# Designing a minibinder against a Flavobacterium thioredoxin family protein

The target is a thioredoxin family protein from an unclassified Flavobacterium.

Target sequence: MAWSLFKSADEPANNIASFWIPLTASVQLNELLSASKEGFVLVFKHSTRCGISKNALKYFEKELDEVAQNNCYYLDLLNYRPVSNDIAQQWEVEHQSPQLIVLKDGKVLFSASHEQIDAKVVNRLYQI

Starting binder sequence: HHHLNELIEAARKKVKEIQKILQRIFVMLVREEERVKERGKREGSENSEEVQEELQILKIMRKIVVEAMADSEEFQQKLRELQKQQ

Computed backbone of the complex, before any changes:
């Protein structure tokens, strides 16, 4: 019975929030810059292998306001390191992990890494 | 124009330092807003005119800082364009 393929959707793997858009190819980087001309775009770089840093992602997801969730990209550093290298070169942002990069008007507005990653800071960008 | 390129690069580094300071100021303002909100809840004064005025001032300051961040990045891009012309 081949319909068991439909049941694999219940299998939990890397339970990240549903609002993340996968960032998996460097060609997407220009799309992100373009989208940032209409509002803020968030890029979260994280390695799923690092269990100690898993709290940074979970706290960020828990505290991020719904209004900020429309253009959020997740970069899995385990599988897509070359995209991270292109970000560092093209956007001139020194690589860190975990790292949050905020884009606005086709440019990097700021970046934060490790304990400096704070959804409350991001939420205040949307409350002007 | 080797000397001018070195000056442009030095200027770009100084602008990056300014951008870090602006981000730190933004974070300070967010933290102060949190403290004001927590004080209001503790004292039962969160809807008071005083607390709301403080929150509004902090919001204005946040807007000014974000505008400065955007200006600093525009300046960085202009320096980058000059560097390409050399």
């Amino acid at each position: 019975m081949a319909w068991s393929l439909f049941k694999s959707a219940d299998e939990p793997a890397n339970n990240i929030a549903s609002f993340w858009i996968p960032l998996t190819a460097s060609v997407q980087l220009n799309e992100l810059l373009s989208a940032s001309k209409e509002g803020f775009v968030l890029v979260f770089k994280h390695s799923t292998r690092c269990g100690i840093s898993k709290n940074a992602l979970k706290y960020f997801e828990k505290e991020l306001d719904e209004v900020a969730q429309n253009n959020c990209y997740y970069l899995d550093l385990l599988n897509y390191r070359p995209v991270s290298n292109d970000i560092a070169q093209q956007w001139e942002v020194e690589h860190q992990s975990p790292q949050l990069i905020v884009l606005k008007d086709g440019k990097v507005l700021f970046s934060a890494s490790h304990e400096q990653i704070d959804a409350k800071v991001v939420n205040r960008l949307y409350q002007i | 124009h080797h000397h001018l390129n070195e000056l442009i690069e030095a200027a770009r580094k100084k602008v990056k330092e300014i951008q870090k300071i602006l981000q730190r100021i933004f974070v300070m303002l967010v933290r102060e807003e949190e403290r004001v909100k927590e004080r209001g809840k503790r004292e039962g004064s969160e809807n008071s005119e005083e607390v709301q005025e403080e929150l509004q001032i902090l919001k204005i300051m946040r807007k000014i800082v974000v505008e400065a961040m955007a200006d600093s990045e525009e300046f960085q891009q202009k320096l980058r364009e000059l560097q390409k012309q050399q």

All structures here are computed, and so is every verdict on whether a change helps, harms or preserves binding; nothing was measured.

## The binder's two helices

Round 1 puts isoleucine in place of Gln76, in the binder's second helix, and the change is predicted to be neutral. Neither side chain makes steady contact with the target, which probably explains the indifference. The starting design remains the parent, the best design so far and the basis for the next change.

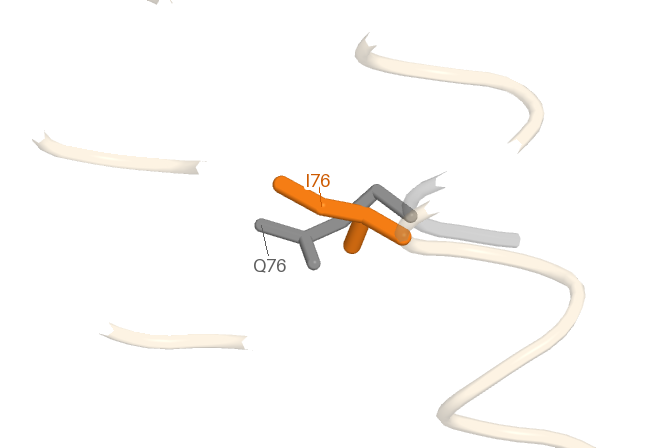
Isoleucine in place of Gln76, with no target residue near enough to draw; close-ups show old side chains in gray, new ones in orange and target residues in blue. Throughout, dashed lines are the polar contacts of just the one model drawn; the text counts only contacts that most of the models share.

Round 2 combines tryptophan in place of Gln23, in the first helix, with tyrosine in place of Val66, in the second. The pair ranks far lower. In the parent, Gln23 lies against the target's Phe110 and hydrogen-bonds to the backbone of its Ser111, while Val66 grazes its Leu125. The variant cannot be placed reliably on the target. Crowding or loss of the hydrogen bond could be responsible, but neither change can be singled out.

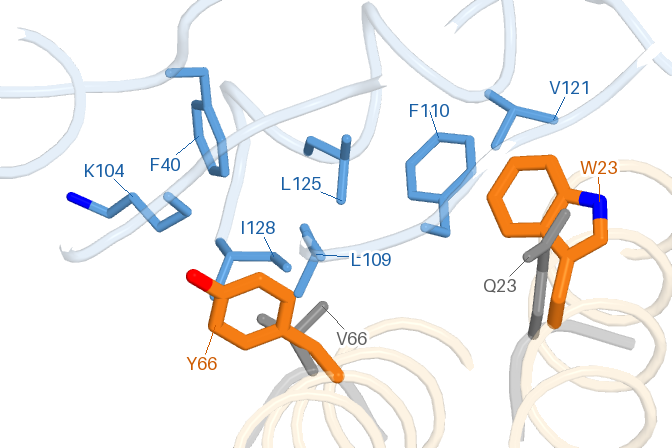
Tryptophan in place of Gln23 and tyrosine in place of Val66, with target residues including Leu109, Phe110, Val121 and Leu125.

Round 3 tests methionine in place of Glu33 and arginine in place of Lys37, both in the first helix. The predicted effect is strongly negative, and the binding geometry becomes uncertain. Glu33 forms a salt bridge with the target's Arg124, whereas Lys37 holds a like charge nearby. The pair removes the attraction and keeps the repulsion, a plausible reason for the decline.

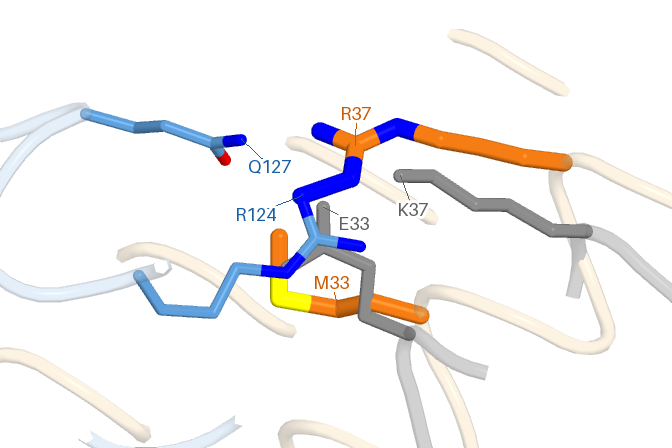
Methionine in place of Glu33 and arginine in place of Lys37, beside the target's Arg124 and Gln127.

With glutamate in place of Val30, round 4 is predicted to be highly deleterious. Val30 rests against the target's Val121 and Arg124, and no dependable complex emerges without it. Although an acid might seem a good partner for arginine, burying a charge against valine is likely to be costly.

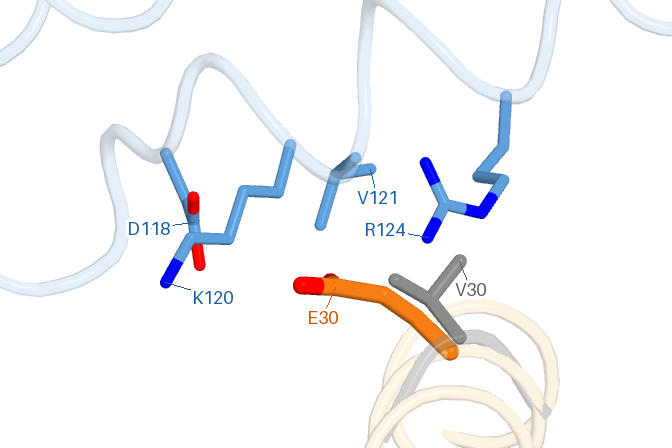
Glutamate in place of Val30, overlaid on the parent's pose, with the target's Asp118, Lys120, Val121 and Arg124.

Round 5 introduces tryptophan in place of Phe26 and ranks much lower. The phenyl ring nestles among Val121, Arg124 and Leu125 of a target helix. The variant's placement is unreliable, suggesting that this site needs a particular fit that the larger ring does not provide.

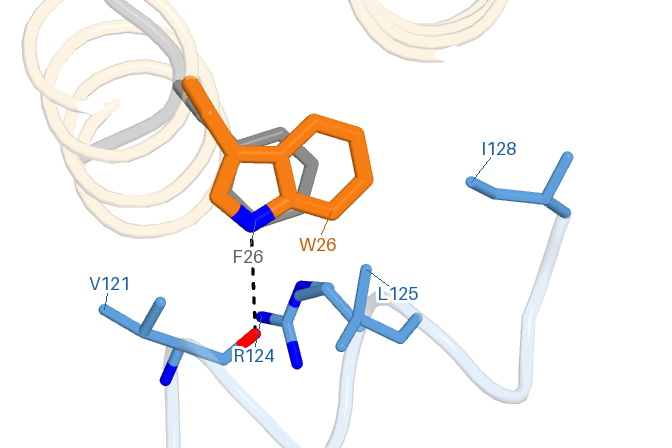
Tryptophan in place of Phe26, with the target's Val121, Arg124, Leu125 and Ile128.

## The target's Lys107 strand and nearby helix

For lysine in place of Gln77, in round 6, the predicted effect is negative. Glutamine leans on the target's Lys107, but the new lysine finds no lasting contact. Repulsion between the positive charges may keep it away.

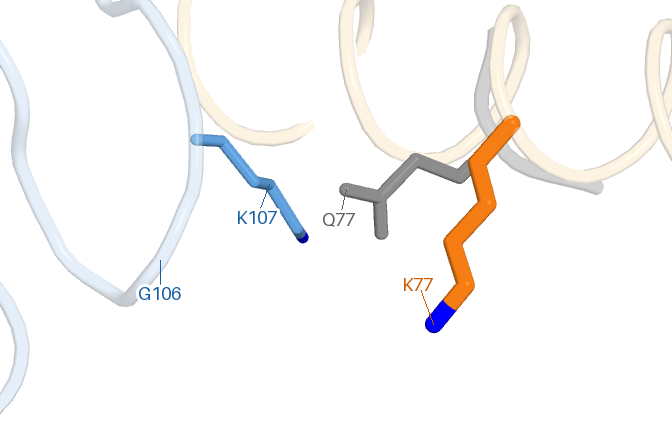
Lysine in place of Gln77, near the target's Gly106 and Lys107.

Round 7, tryptophan in place of Val27, is predicted to be severely deleterious. The compact valine meets the target's Val121, and the variant has no trustworthy bound arrangement. A bulky indole probably prevents the helices from approaching closely.

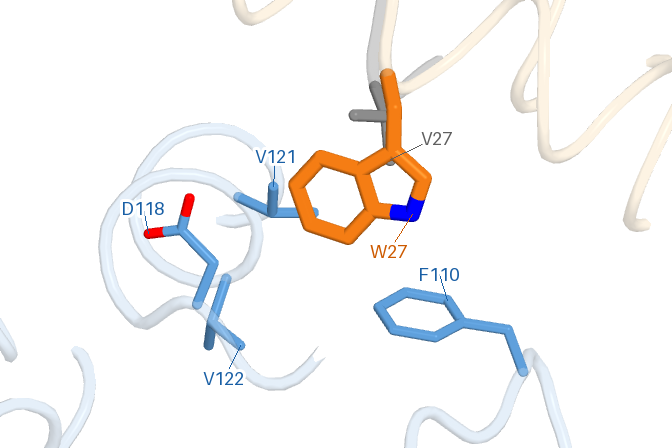
Tryptophan in place of Val27, overlaid on the parent's pose, with the target's Phe110, Asp118, Val121 and Val122.

Lysine in place of Glu33 and phenylalanine in place of Lys37 make up round 8, which ranks far below the parent. The pair removes one positive charge near the target's Arg124 but installs another where the salt bridge was. That reversal may explain why the complex is poorly defined, though the phenylalanine could also contribute.

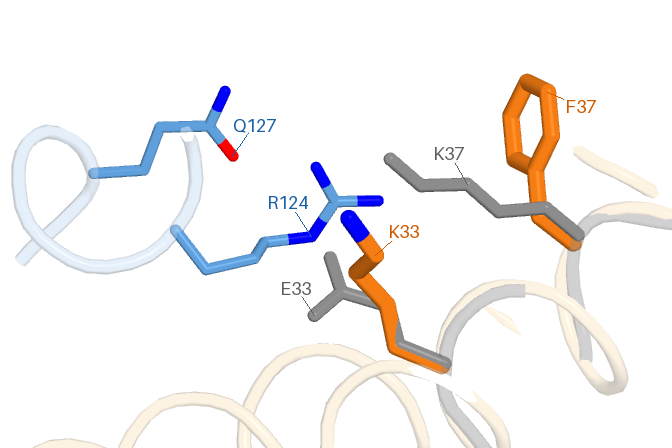
Lysine in place of Glu33 and phenylalanine in place of Lys37, overlaid on the parent's pose, with the target's Arg124 and Gln127.

Round 9 places lysine in place of Ala70 and ranks about level with the parent. Alanine only brushes the target's Lys107 and Leu109, while lysine reaches its Asp105 to form a salt bridge. Water competes for exposed charges, which may be why the new pairing earns nothing. Alanine stays.

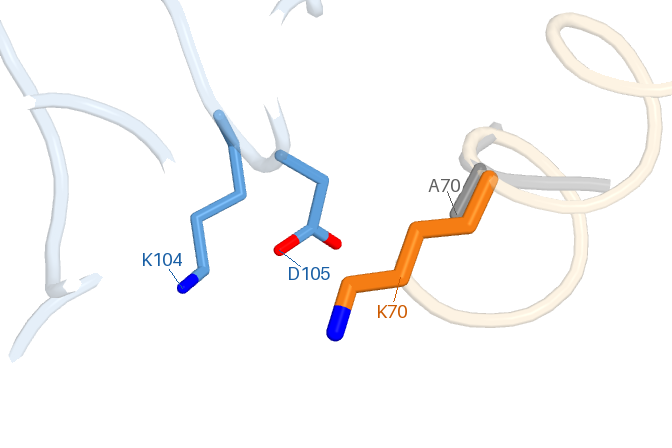
Lysine in place of Ala70, with the target's Lys104 and Asp105.

Histidine in place of Phe26 gives round 10 a strongly negative predicted effect. The model again cannot settle on a complex. With a smaller, polar ring faring as poorly as tryptophan, the site formed by the target's Val121, Arg124 and Leu125 appears to favor both the size and the nonpolar character of phenylalanine.

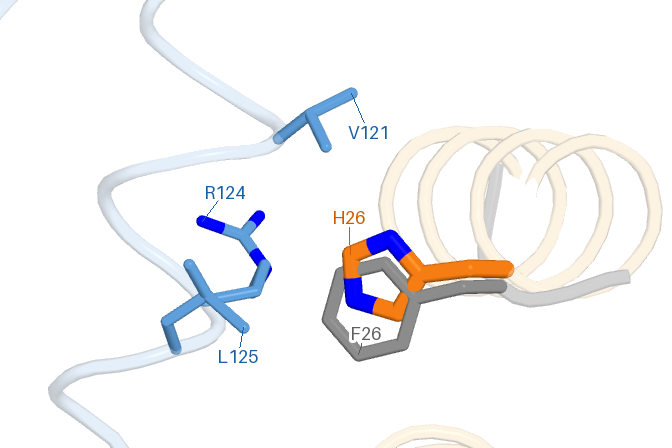
Histidine in place of Phe26, overlaid on the parent's pose, with the target's Val121, Arg124 and Leu125.

## Around the target's Arg124

Round 11 tries lysine in place of Arg62, in the second helix, and ranks far lower. Despite their like charges, Arg62 lies along the target's Arg124 and hydrogen-bonds to its backbone. The lysine variant has no convincing placement. Perhaps lysine retains the repulsion while offering less in return than arginine's broad, flat end group.

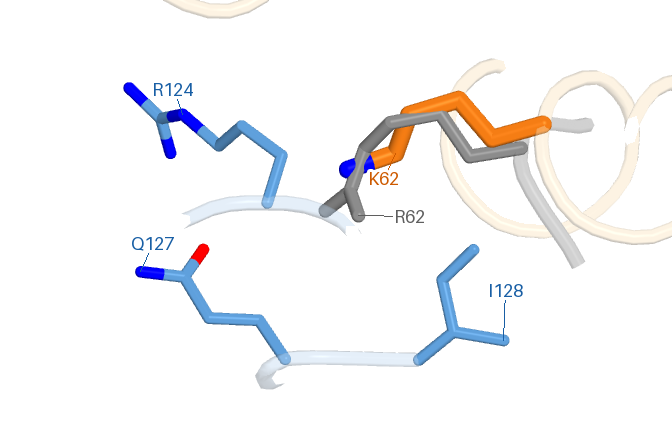
Lysine in place of Arg62, with the target's Arg124, Gln127 and Ile128.

Aspartate in place of Glu33, in round 12, is predicted to be beneficial. The shorter acid keeps the salt bridge to the target's Arg124, with less side-chain packing. Elsewhere, the binder's Phe26 reaches the target's Ile128, and its Lys59 hydrogen-bonds to the backbone of the target's Gln127. Arg62 loses its backbone hydrogen bond, so that bond is apparently dispensable. The shorter link may let the surfaces settle together better. This variant becomes the parent.

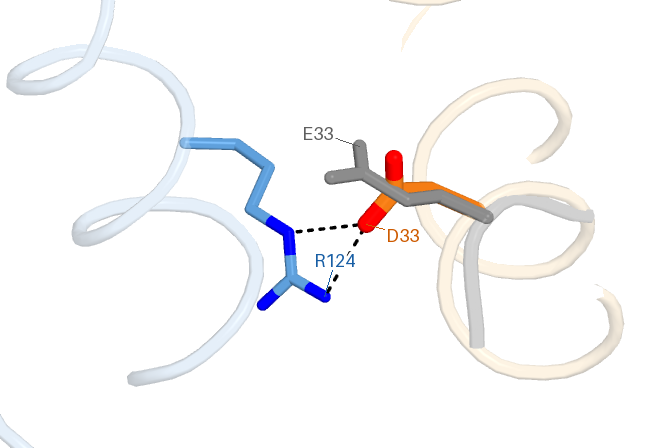
Aspartate in place of Glu33, beside the target's Arg124.

In round 13, the predicted effect of arginine in place of Lys16 is negligible. The lysine, in the first helix, only skims the target's Glu92, and arginine makes no consistent contact. With seemingly little at stake here, the parent is kept.

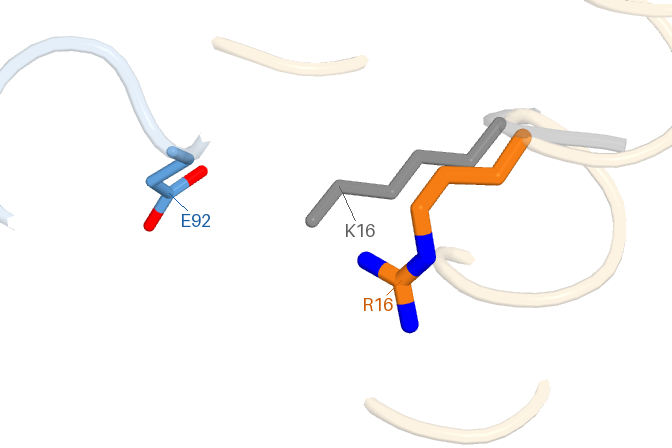
Arginine in place of Lys16, near the target's Glu92.

Round 14 pairs proline in place of Asp33 with glutamate in place of Lys37 and is predicted to be highly deleterious. Glutamate could relieve repulsion near the target's Arg124, but proline removes the existing salt bridge and tends to disrupt helices. The complex is too uncertain to show what either does.

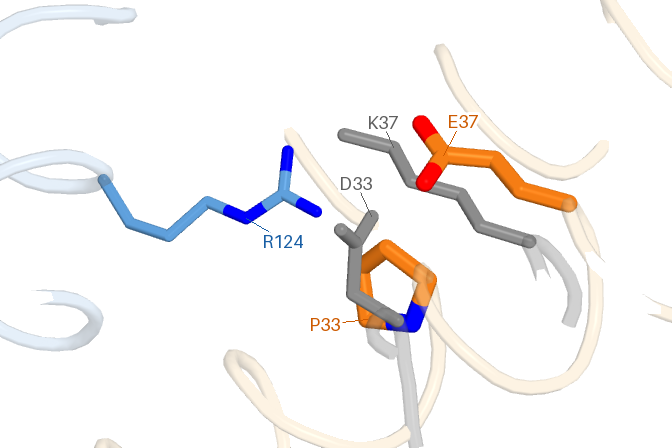
Proline in place of Asp33 and glutamate in place of Lys37, beside the target's Arg124.

Round 15 brings tryptophan in place of Gln23 and arginine in place of Phe26, and ranks much lower, with no reliable binding geometry. It gives up the side chain that bonds to the backbone of the target's Ser111 and introduces a charge among its Val121, Leu125 and Ile128, beside its Arg124. Either change could be enough to account for the result.

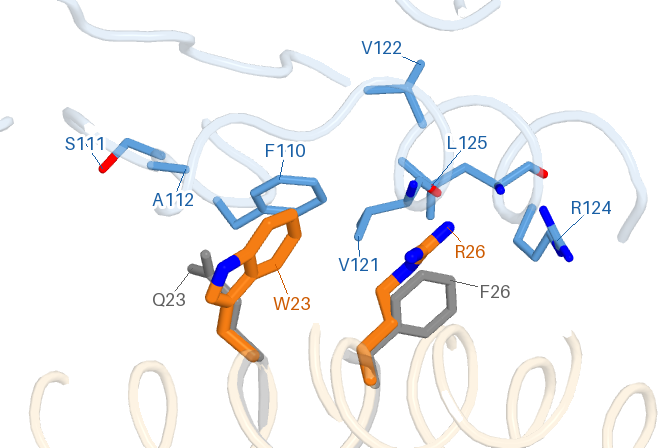
Tryptophan in place of Gln23 and arginine in place of Phe26, overlaid on the parent's pose, with target residues including Phe110, Ser111, Val121 and Arg124.

Round 16 combines leucine in place of Glu34 with methionine in place of Arg62, and the predicted effect is positive. Glu34 sat near the like charge of the target's Asp118, whereas leucine rests against its Lys120. Methionine sheds the repulsion with the target's Arg124 and fits against both that residue and Ile128. The binder's Met69 also gains contact with the target's Phe110.

These gains come with losses: the binder's Phe26 no longer touches Arg124, its Arg31 drops a salt bridge to Asp118, and its Lys59 lets go of the Gln127 backbone. Trading repulsion for nonpolar contact probably outweighs this, although the credit cannot be divided between the changes. Both enter the new parent.

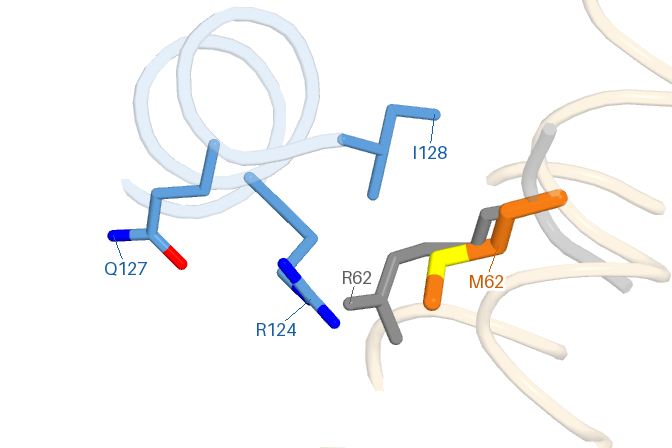
Methionine in place of Arg62, one of the round's two changes, with the target's Arg124, Gln127 and Ile128.

## Beside the target's Lys107

With alanine in place of Glu73, round 17 ranks higher. Glu73 touched the target's Lys107 without forming a salt bridge. Alanine preserves the contact, and the binder's neighboring Glu74 now forms that bridge. The small side chain may leave room for the lysine to reach a better-placed acid. The change is carried forward.

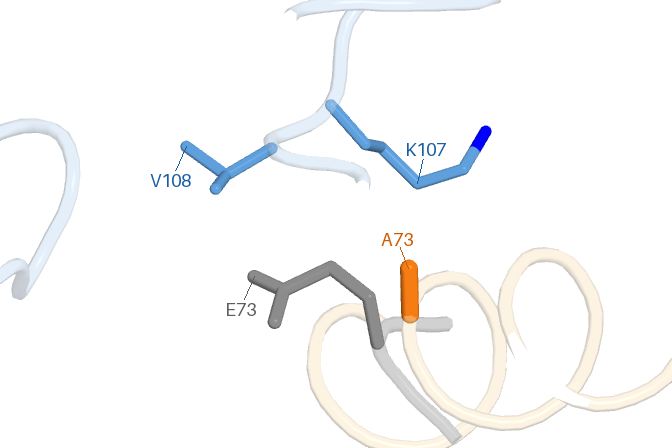
Alanine in place of Glu73, with the target's Lys107 and Val108.

Round 18, tyrosine in place of Ala73, is predicted to be deleterious. The ring contacts the target's Val108 and Leu109 instead of Lys107. The binder's Val66 gains contact with Leu109 and its Glu74 with Lys107, but its Gln77 loses touch with that lysine. The added contacts do not explain the lower rank, though bulk may disturb the fit along this strand. Alanine is retained.

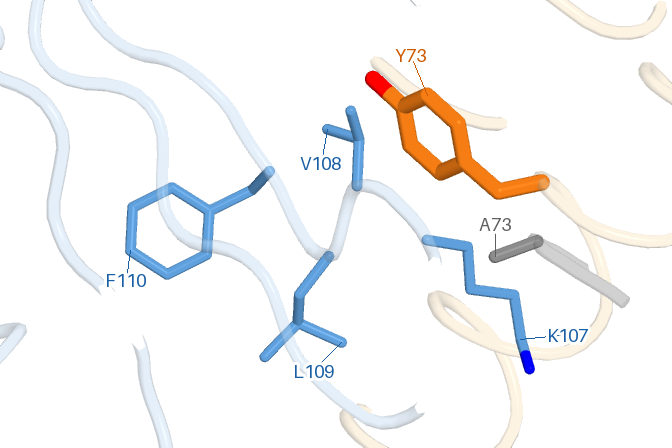
Tyrosine in place of Ala73, with the target's Lys107, Val108, Leu109 and Phe110.

## What the target wants from a binder

The best design is that of round 17, carrying Asp33, Leu34, Met62 and Ala73. It ranks far higher than the start, and its interface is predicted with confidence.

Final binder sequence: HHHLNELIEAARKKVKEIQKILQRIFVMLVREDLRVKERGKREGSENSEEVQEELQILKIMMKIVVEAMADSAEFQQKLRELQKQQ

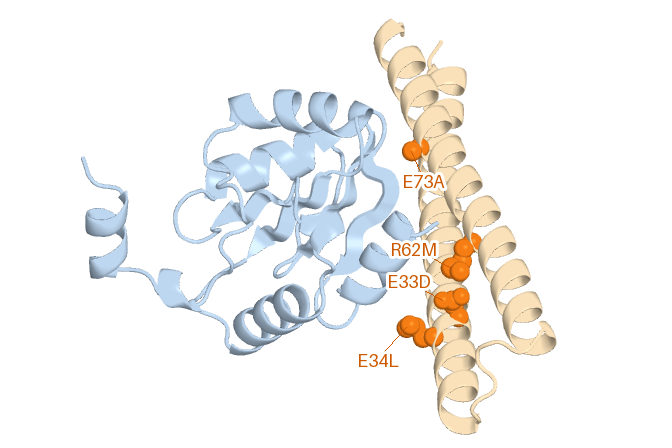
The final complex, with the target in pale blue, the binder in pale orange and side chains that differ from the start as orange spheres.

The predictions favor closely fitted nonpolar side chains against the target helix bearing Val121 and Leu125: phenylalanine at binder position 26 and valines at 27 and 30. Around these, they favor a short acid at 33 to pair with the target's Arg124 and, tested only together, leucine at 34 and methionine at 62.

Along the target's strand, they favor a small residue at binder position 73, with Glu74 and Gln77 meeting the target's Lys107. The modelled complex also keeps the binder's Gln23 bonded to the target's Ser111 backbone, Met69 against its Leu109 and Phe110, and Arg12 and Arg80 paired with its Glu92, though none of these was tested alone.

The predictions disfavor a larger or more polar ring at binder position 26, bulk at 27 or 73, an acid at 30, and lysine at 62 or 77. Every paired change that removes the acid at 33 also ranks far lower. The changes tried at 16, 70 and 76 make little predicted difference, even when one adds a salt bridge.